# Nanobody mutations against the REDY-like protein HapK

The target was the REDY-like protein HapK from Actinomycetes.

Target sequence: MAVSAINMFRLRPGVDAADFESFSAELDRPTCLQFDVVLDFNVYLVDDGDPAHPHVIEVMTVASWPEWEKVRDNASELRPVVSRFDELVEPGSVTTYLTRHSLLPQEI

Starting nanobody, numbered sequentially along the chain: QVQLVESGGGLVQAGGSLRLSCAASGFTGSIIATYWYRQAPGKEREWVAAIFSRNGRTRYADSVKGRFTISRDNAKNTVYLQMNSLKPEDTAVYYCNVFSIVGDDDWARYWGQGTQVTVSA

In silico complex, binder last:
Amino acid sequence: MAVSAINMFRLRPGVDAADFESFSAELDRPTCLQFDVVLDFNVYLVDDGDPAHPHVIEVMTVASWPEWEKVRDNASELRPVVSRFDELVEPGSVTTYLTRHSLLPQEI
Amino acid sequence: QVQLVESGGGLVQAGGSLRLSCAASGFTGSIIATYWYRQAPGKEREWVAAIFSRNGRTRYADSVKGRFTISRDNAKNTVYLQMNSLKPEDTAVYYCNVFSIVGDDDWARYWGQGTQVTVSA
């Protein structure tokens, strides 16, 4: 069953949104999207000005969470991604929710 | 050495078609994705299309969806951009870009020299 992983986190002091956007567009998203199990990968910058809120929200949708875990844990292509993520993202700030899409119709 | 050679640009009337080619050679790492970008005079370079090497998935900028098709010939190590229904606003230098993993914790993006596409009204 498809799973949407919602990751929320803060950037390290001195890292701006443009640095993370470049990482996302040039390295992270292309590397992940090459795998069939990854259906979609979108990145949102939090712009509400609340200092307690995360800076970035990522939504990665995968066809199978167990299959994604196998890819994630074994693909050497992800090592530069993990390394760069660690340079940009505040340690201990990542919160992850594993979710499923609600399929009930929405009207009004 | 890594080389990317674009070809297929030229002058065409609006409504016409062109096919661009990007031939890649000299890669020692894994190619993850190949892209087309374009840059019109006085404008910033913009992304046009992408194809992923592992799964063949394609992505397009909204401005070209339905008119342009990116494809790959693995035997020739060449990526194509088929451009149909061309408009004057498609006039630009088109660049091939390859994203490659080149070793442990290393990655690179390589650019071709560009090929001019000019679409007359």

All structures and outcomes here were computed predictions, and none was tested experimentally.

## I32T+D104W

The binder's Ile32, in CDR1, lay against target Gln34 and Glu77, and its Asp104, in CDR3, formed a salt bridge with target Arg79. On this prediction, I32T+D104W would make binding much weaker. The mutant could not be placed reliably on the target. It gave up both nonpolar surface and a charge pair, and either loss may have been responsible.

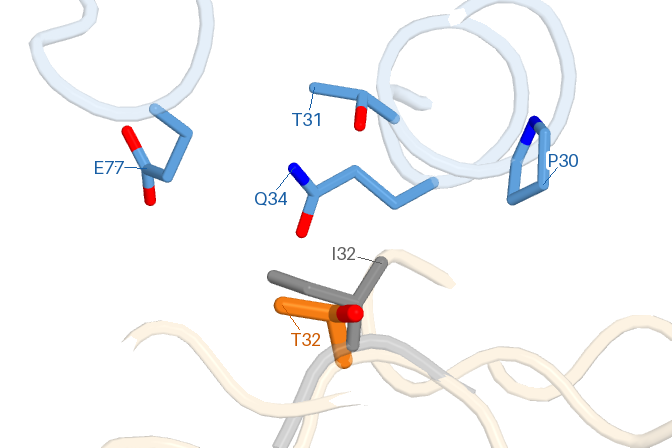
I32T overlaid on the parent pose near target Gln34 and Glu77, with the old side chain gray, the new one orange and target residues blue. Here and below, any dashes link polar atoms that lie close in one sampled model; the text counts only contacts that most of the models share.

## D106T+W107S

In CDR3, Asp106 grazed target Pro80 and Trp107 rested on target Leu27. Carrying D106T+W107S, the modelled complex appeared far less stable than with the parent sequence. No dependable pose emerged. Serine cannot cover a leucine as an indole ring does, making W107S the likelier cause, though it was not tested alone.

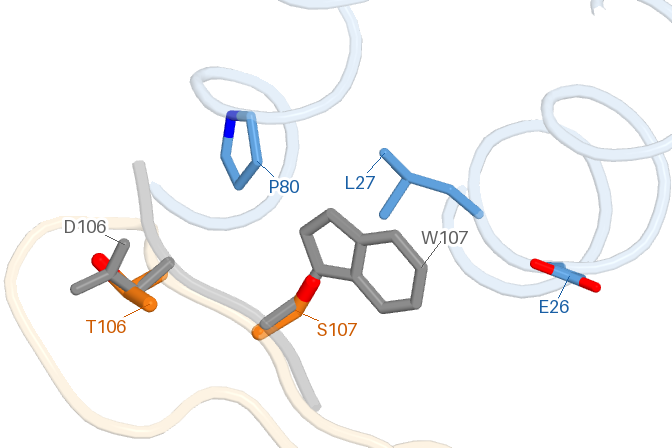
D106T+W107S overlaid on the parent pose near target Glu26, Leu27 and Pro80.

## I32Y+N55I

Binder Ile32 touched target Gln34 and Glu77, while Asn55, in CDR2, lay against Gln34 and hydrogen-bonded to the target backbone at Leu33 and Gln34. Relative to the parent sequence, I32Y+N55I made the nanobody a much poorer predicted binder. Its position on the target was uncertain. Isoleucine has no side-chain hydrogen-bond donor, and tyrosine may have been too bulky at position 32.

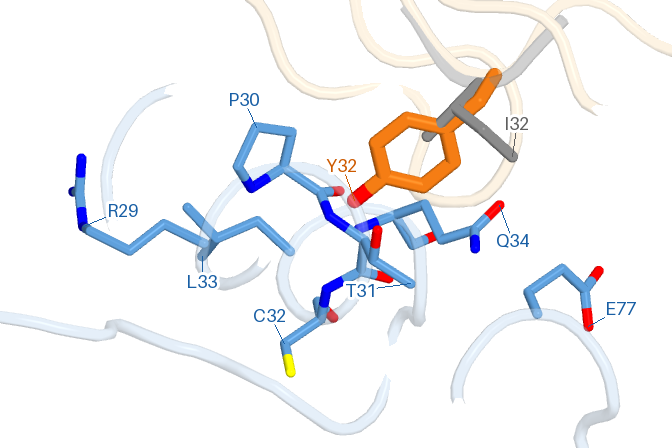
I32Y overlaid on the parent pose near target Pro30, Thr31, Gln34 and Glu77.

## N55R+F99G

Binder Asn55 bonded to the target backbone, and Phe99, in CDR3, covered target Leu27 and Pro30. N55R+F99G was predicted to weaken binding greatly. Again there was no trustworthy pose. Glycine probably left the nonpolar patch exposed, and arginine may have been too long to reproduce asparagine's close hydrogen bonds.

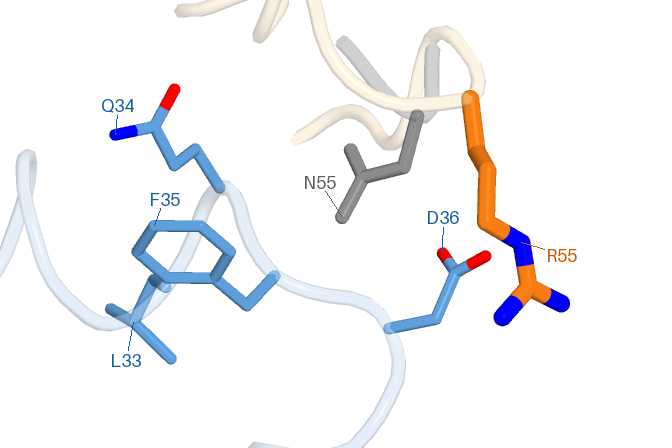
N55R overlaid on the parent pose near target Leu33, Gln34, Phe35 and Asp36.

## G103S+D105T

In CDR3, Gly103 had no consistent target contact, and Asp105 only brushed target Arg79 and Pro80. With G103S+D105T, the modelled complex appeared more stable, and this mutant became the parent sequence. Both new residues just reached Pro80. Elsewhere, binder Ser30 met target Glu77 and binder Trp107 met target Arg84. With so little direct contact, the mutations may have acted through the shape of the loop.

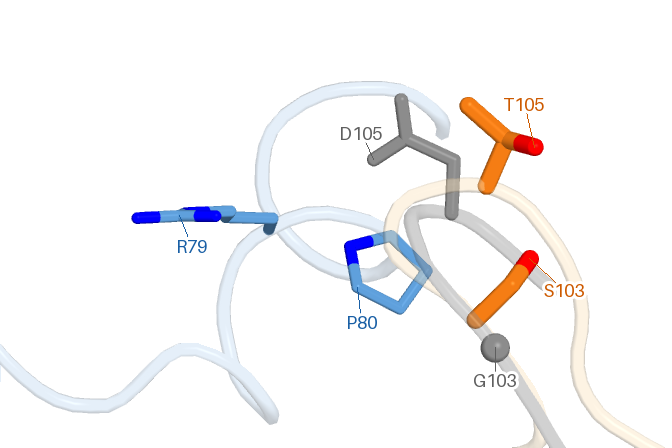
G103S+D105T beside target Arg79 and Pro80.

## R54F+T105F

Arg54, in CDR2, lay along target Gln34 and Phe35 and formed a salt bridge with target Glu77. Binder Thr105 skimmed target Pro80. R54F+T105F gave a far poorer predicted binder than the parent sequence. The mutant found no convincing pose. Phenylalanine could not pair with Glu77, although the large ring added to CDR3 may also have interfered.

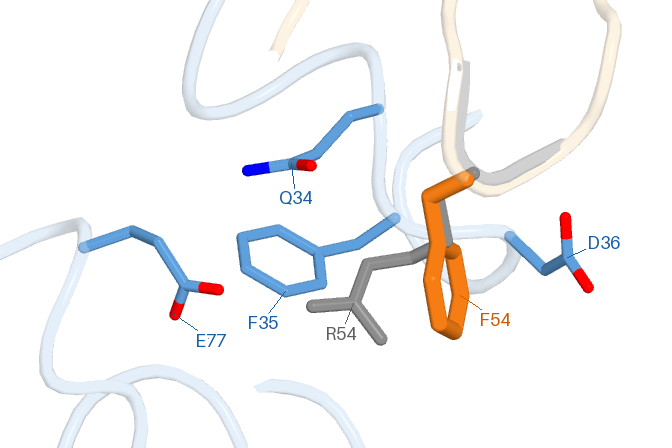
R54F near target Gln34, Phe35, Asp36 and Glu77.

## Y35F+F99L

The binder's Tyr35, in CDR1, made marginal contact with target Pro30, and its Phe99 covered target Leu27 and Pro30. On this prediction, Y35F+F99L would strengthen binding, so both mutations joined the parent sequence.

Binder Phe35 now sat against Pro30, and Leu99 kept both contacts. Binder Arg59 gained contact with target Leu33 and a salt bridge to Asp40. Binder Trp107 exchanged target Pro80 and Arg84 for Glu26, and binder Ser30 left Glu77. Removing a hydroxyl and trimming a neighboring side chain may together have let the nanobody settle better around the nonpolar proline.

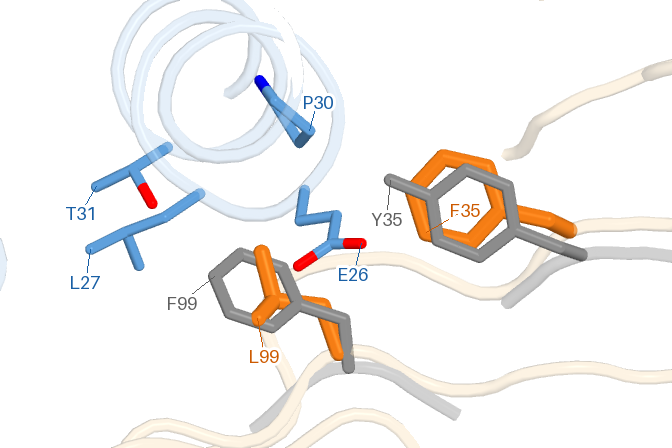
Y35F+F99L around target Leu27 and Pro30.

## F52Y+V102L

Phe52, in CDR2, contacted target Pro30, Leu33 and Gln34, whereas Val102, in CDR3, made no lasting contact. Carrying F52Y+V102L, the modelled complex appeared about as stable as before, and the parent sequence was retained. Tyr52 kept all three contacts, suggesting room for a hydroxyl, and Leu102 stayed clear of the target. Binder Asn55 gained a backbone-to-backbone hydrogen bond with Gln34, while binder Arg59 lost Leu33.

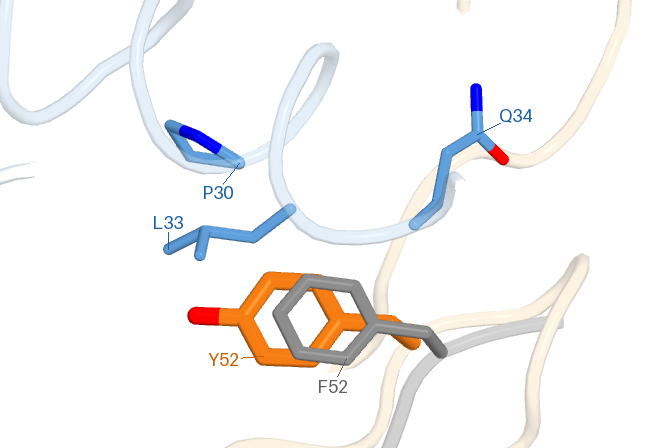
F52Y beside target Pro30, Leu33 and Gln34.

## F35Y+F52Y

Binder Phe35 and Phe52 both rested on target Pro30, with Phe52 also reaching Leu33 and Gln34. Relative to the parent sequence, F35Y+F52Y made a roughly equivalent predicted binder and was not adopted. Tyr52 held its contacts, but Tyr35 only grazed Pro30. Binder Asn55 gained the backbone bond to Gln34 and lost a hydrogen bond to target Asp36, and binder Arg59 lost target Leu33 and Asp40. The contacts did not explain why these losses cost so little.

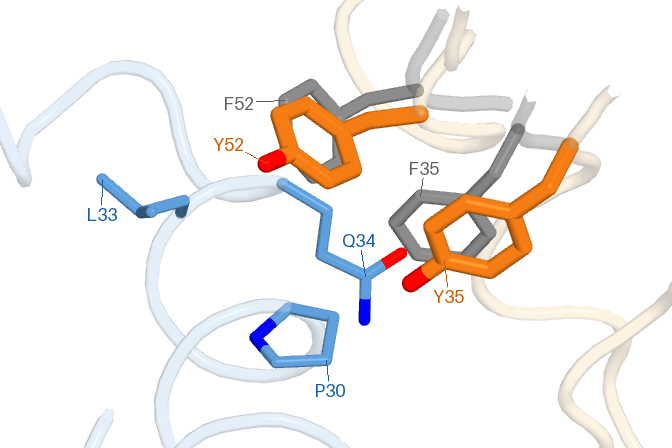
F35Y+F52Y beside target Pro30, Leu33 and Gln34.

## F52Y+D106G

Binder Phe52 touched target Pro30, Leu33 and Gln34, and binder Asp106 by now had no regular contact. F52Y+D106G was predicted to leave binding essentially unchanged, so the parent sequence stood. Gly106 lightly touched target Pro80. Tyr52 again preserved its contacts and came with the Asn55 backbone bond to Gln34. The aromatic ring, common to both residues, probably did the work at this position.

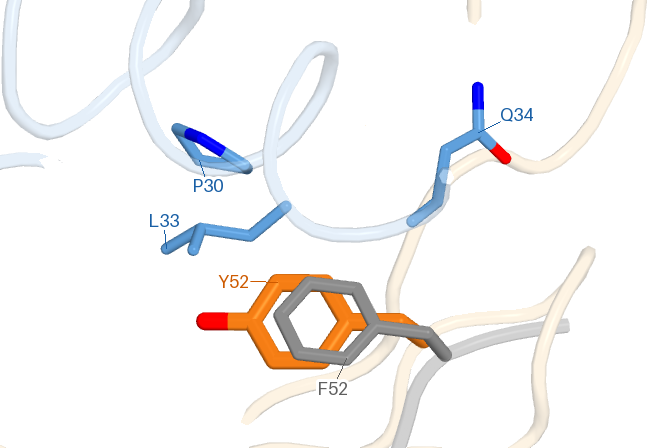
F52Y against target Pro30, Leu33 and Gln34.

## R54G+W107F

Binder Arg54 contacted target Gln34 and Phe35 and paired with Glu77, while binder Trp107 spanned target Glu26 and Leu27. With R54G+W107F, the modelled complex appeared less stable than with the parent sequence. Gly54 offered only a backbone hydrogen bond to Gln34, and Phe107 reached Leu27 alone. Binder Asn55 traded its bond to target Asp36 for a backbone bond to Gln34. These backbone bonds apparently could not make up for the lost salt bridge and smaller contact surface.

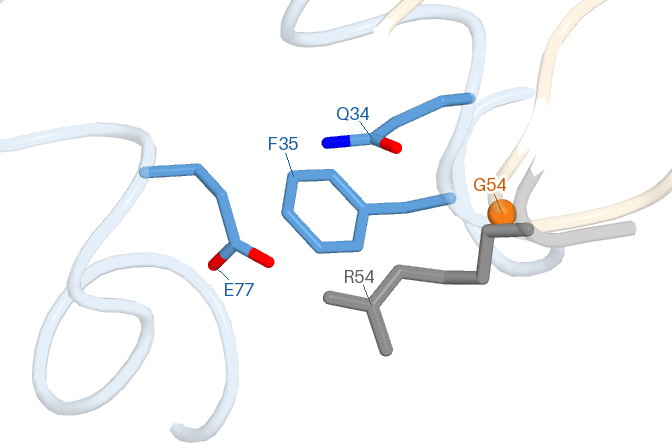
R54G near target Gln34, Phe35 and Glu77.

## F35T+R59N

Binder Phe35 rested on target Pro30. Arg59, in CDR2, touched target Leu33, hydrogen-bonded to the Leu39 backbone and paired with Asp40, though it lay near the similarly charged target Arg29. F35T+R59N made the nanobody a poorer predicted binder than the parent sequence.

Neither new residue kept a consistent contact, probably because both were too short. Binder Asn55 lost target Asp36, and binder Trp107 lost target Glu26. Any relief of repulsion from Arg29 seemed insufficient to compensate, as did new packing and a hydrogen bond between binder Ser30 and target Glu77.

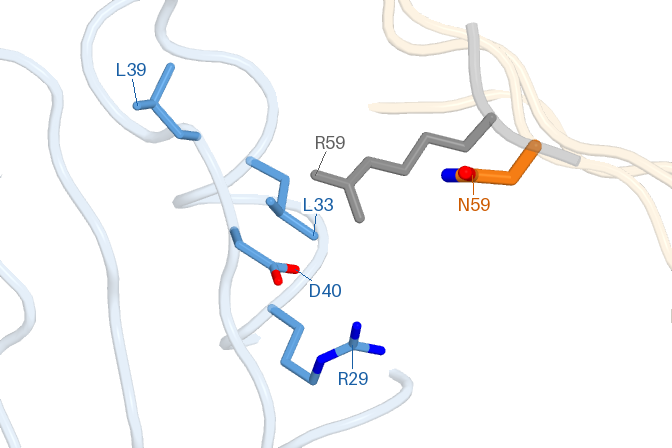
R59N near target Arg29, Leu33, Leu39 and Asp40.

## V102L+D106G

Neither Val102 nor Asp106, both in CDR3, held a regular contact with the target. On this prediction, V102L+D106G would make binding stronger, and the mutant became the parent sequence. Leu102 remained off the target and Gly106 only brushed target Pro80, so contacts did not explain the gain. A change in loop conformation was one possibility. Each mutation had brought no clear benefit when paired with F52Y, and neither could be credited alone.

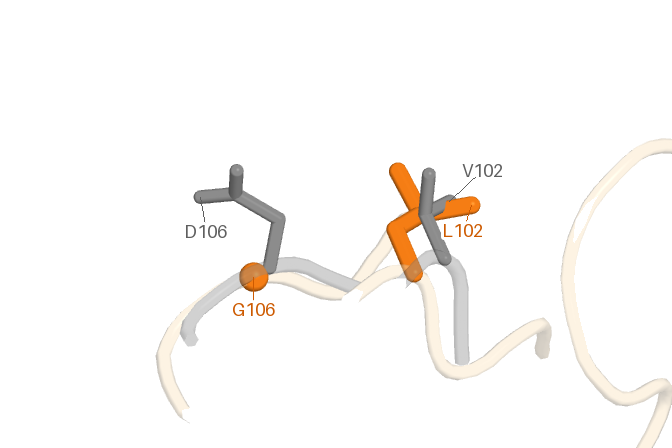
V102L+D106G, with no target residue close enough to be drawn.

## R59V+R109Y

Binder Arg59 touched target Leu33 and paired with Asp40, still close to Arg29. Arg109, in CDR3, lay against target Glu26 and hydrogen-bonded to its backbone. Carrying R59V+R109Y, the modelled complex appeared far less stable than with the parent sequence.

The nanobody shifted, leaving Val59 on target Pro30 and Tyr109 just touching target Leu27. New contacts included binder Trp47 with Glu26 and binder Arg57 with Pro30, but binder Ile32, Phe35 and Phe52 lost target Gln34, Pro30 and Leu33, respectively. The two arginines had probably helped fix the orientation through their polar contacts.

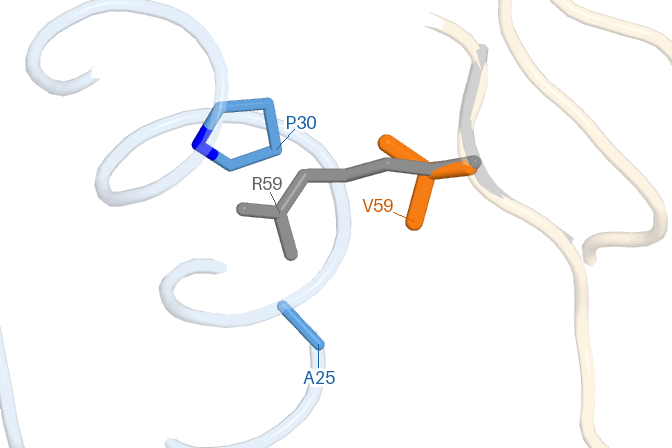
R59V near target Ala25 and Pro30, with the parent nanobody overlaid on the new pose.

## F35Y+D104E

Binder Phe35 sat on target Pro30, and binder Asp104 lay against target Arg79 in a salt bridge. Relative to the parent sequence, F35Y+D104E made a poorer predicted binder. Glu104 still touched Arg79 but lost the salt bridge, and Tyr35 only grazed Pro30.

Binder Ile32 gained target Thr31 and binder Asn55 bonded to the Leu33 backbone, but the Asn55 bond to Asp36 and the Arg59 bridge to Asp40 disappeared, as in F35Y+F52Y. Since that mutant had held level, D104E was the likelier cause here, perhaps because the longer side chain misplaced its charge.

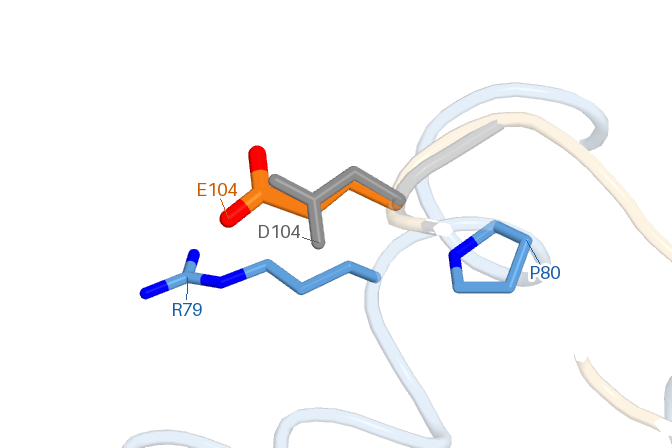
D104E beside target Arg79 and Pro80.

## R54K+I101G

Binder Arg54 contacted target Gln34, Phe35 and Glu77, and Ile101, in CDR3, lay against target Glu77 and Pro80. R54K+I101G was predicted to make binding much weaker than with the parent sequence. Lys54 preserved arginine's contacts, including the salt bridge, whereas Gly101 lost its hold on the target. Binder Ile32 also lost Glu77 and binder Arg109 lost packing on target Glu26, although Asn55 gained a bond to the Leu33 backbone. This pointed toward the missing isoleucine side chain, without clearing lysine.

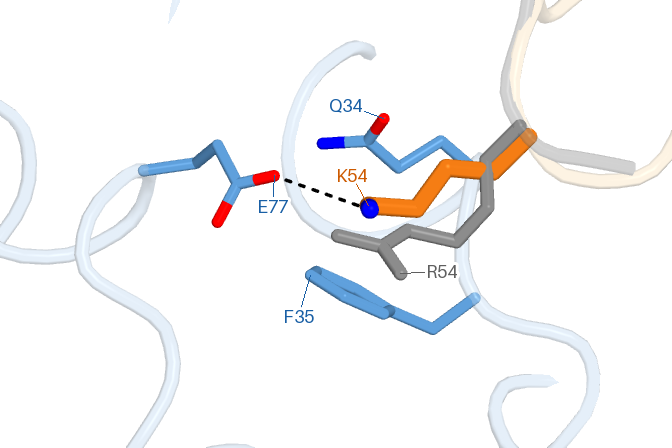
R54K beside target Gln34, Phe35 and Glu77.

## R54L+I101L

Binder Arg54 lay along target Gln34 and Phe35 and paired with Glu77, while binder Ile101 spanned Glu77 and Pro80. With R54L+I101L, the modelled complex appeared less stable, and the parent sequence was kept. Leu54 retained only target Phe35, and Leu101 only Glu77. Binder Leu99 lost target Leu27, while binder Arg109 gained a hydrogen bond to the target's Ala25 backbone. Nonpolar bulk seemed a poor substitute for the charge at position 54 or isoleucine's particular branching at 101.

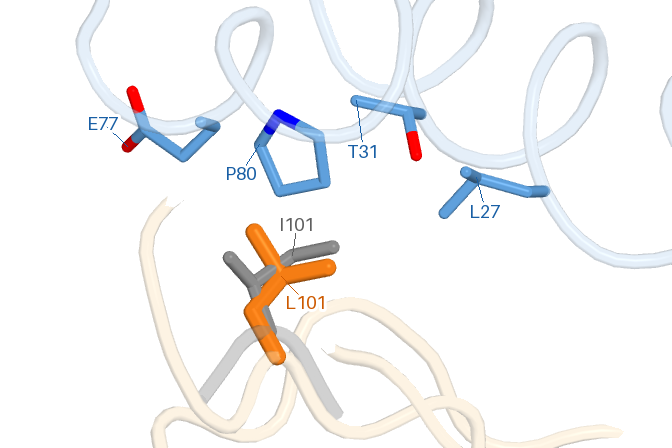
I101L near target Leu27, Thr31, Glu77 and Pro80.

## What the predictions favored for HapK

The best design carried Y35F+F99L+V102L+G103S+D105T+D106G. It was predicted to bind far better than the starting nanobody, with a confidently modelled interface.

Final sequence: QVQLVESGGGLVQAGGSLRLSCAASGFTGSIIATFWYRQAPGKEREWVAAIFSRNGRTRYADSVKGRFTISRDNAKNTVYLQMNSLKPEDTAVYYCNVLSILSDTGWARYWGQGTQVTVSA

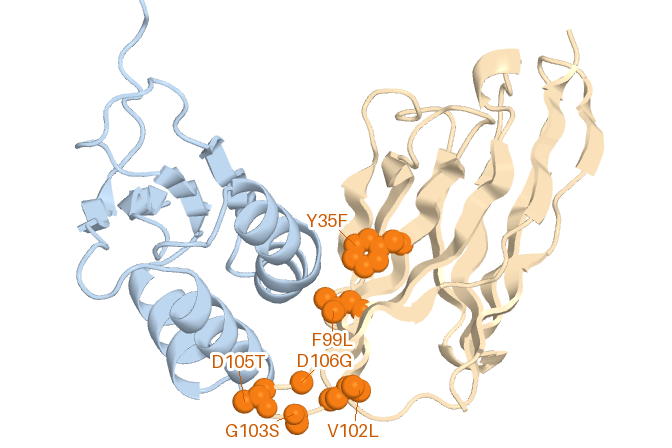
The final complex, with the target pale blue, the binder pale orange and side chains that differ from the start as orange spheres.

The predictions favored nonpolar cover over target Leu27, Pro30 and Leu33. The binder supplied it with Phe35, Leu99, a large ring at 107 and phenylalanine or tyrosine at 52. Branched isoleucines at binder positions 32 and 101 extended the packing to target Gln34, Glu77 and Pro80.

Around this patch, they favored three salt bridges: binder Arg54 to target Glu77, Arg59 to Asp40, and the short Asp104 to Arg79. Hydrogen-bond donors completed the interface. Binder Asn55 bonded to target Gln34 and Asp36, Arg109 to the Glu26 backbone, and Arg57, which was never mutated, to the backbone of target Leu33, Phe35, Asp36 and Val38.

Because mutations always came in pairs, the preferences at single positions remained inferences. The predictions argued against stripping binder positions 35, 99, 101 or 107 down to small residues, removing the salt-bridging charges, or replacing Ile32, Asn55 or Arg109 with the residues tried. They favored modest changes instead: slightly smaller nonpolar side chains around target Pro30, and small or conservative substitutions at CDR3 positions 102, 103, 105 and 106, which had little direct contact with the target.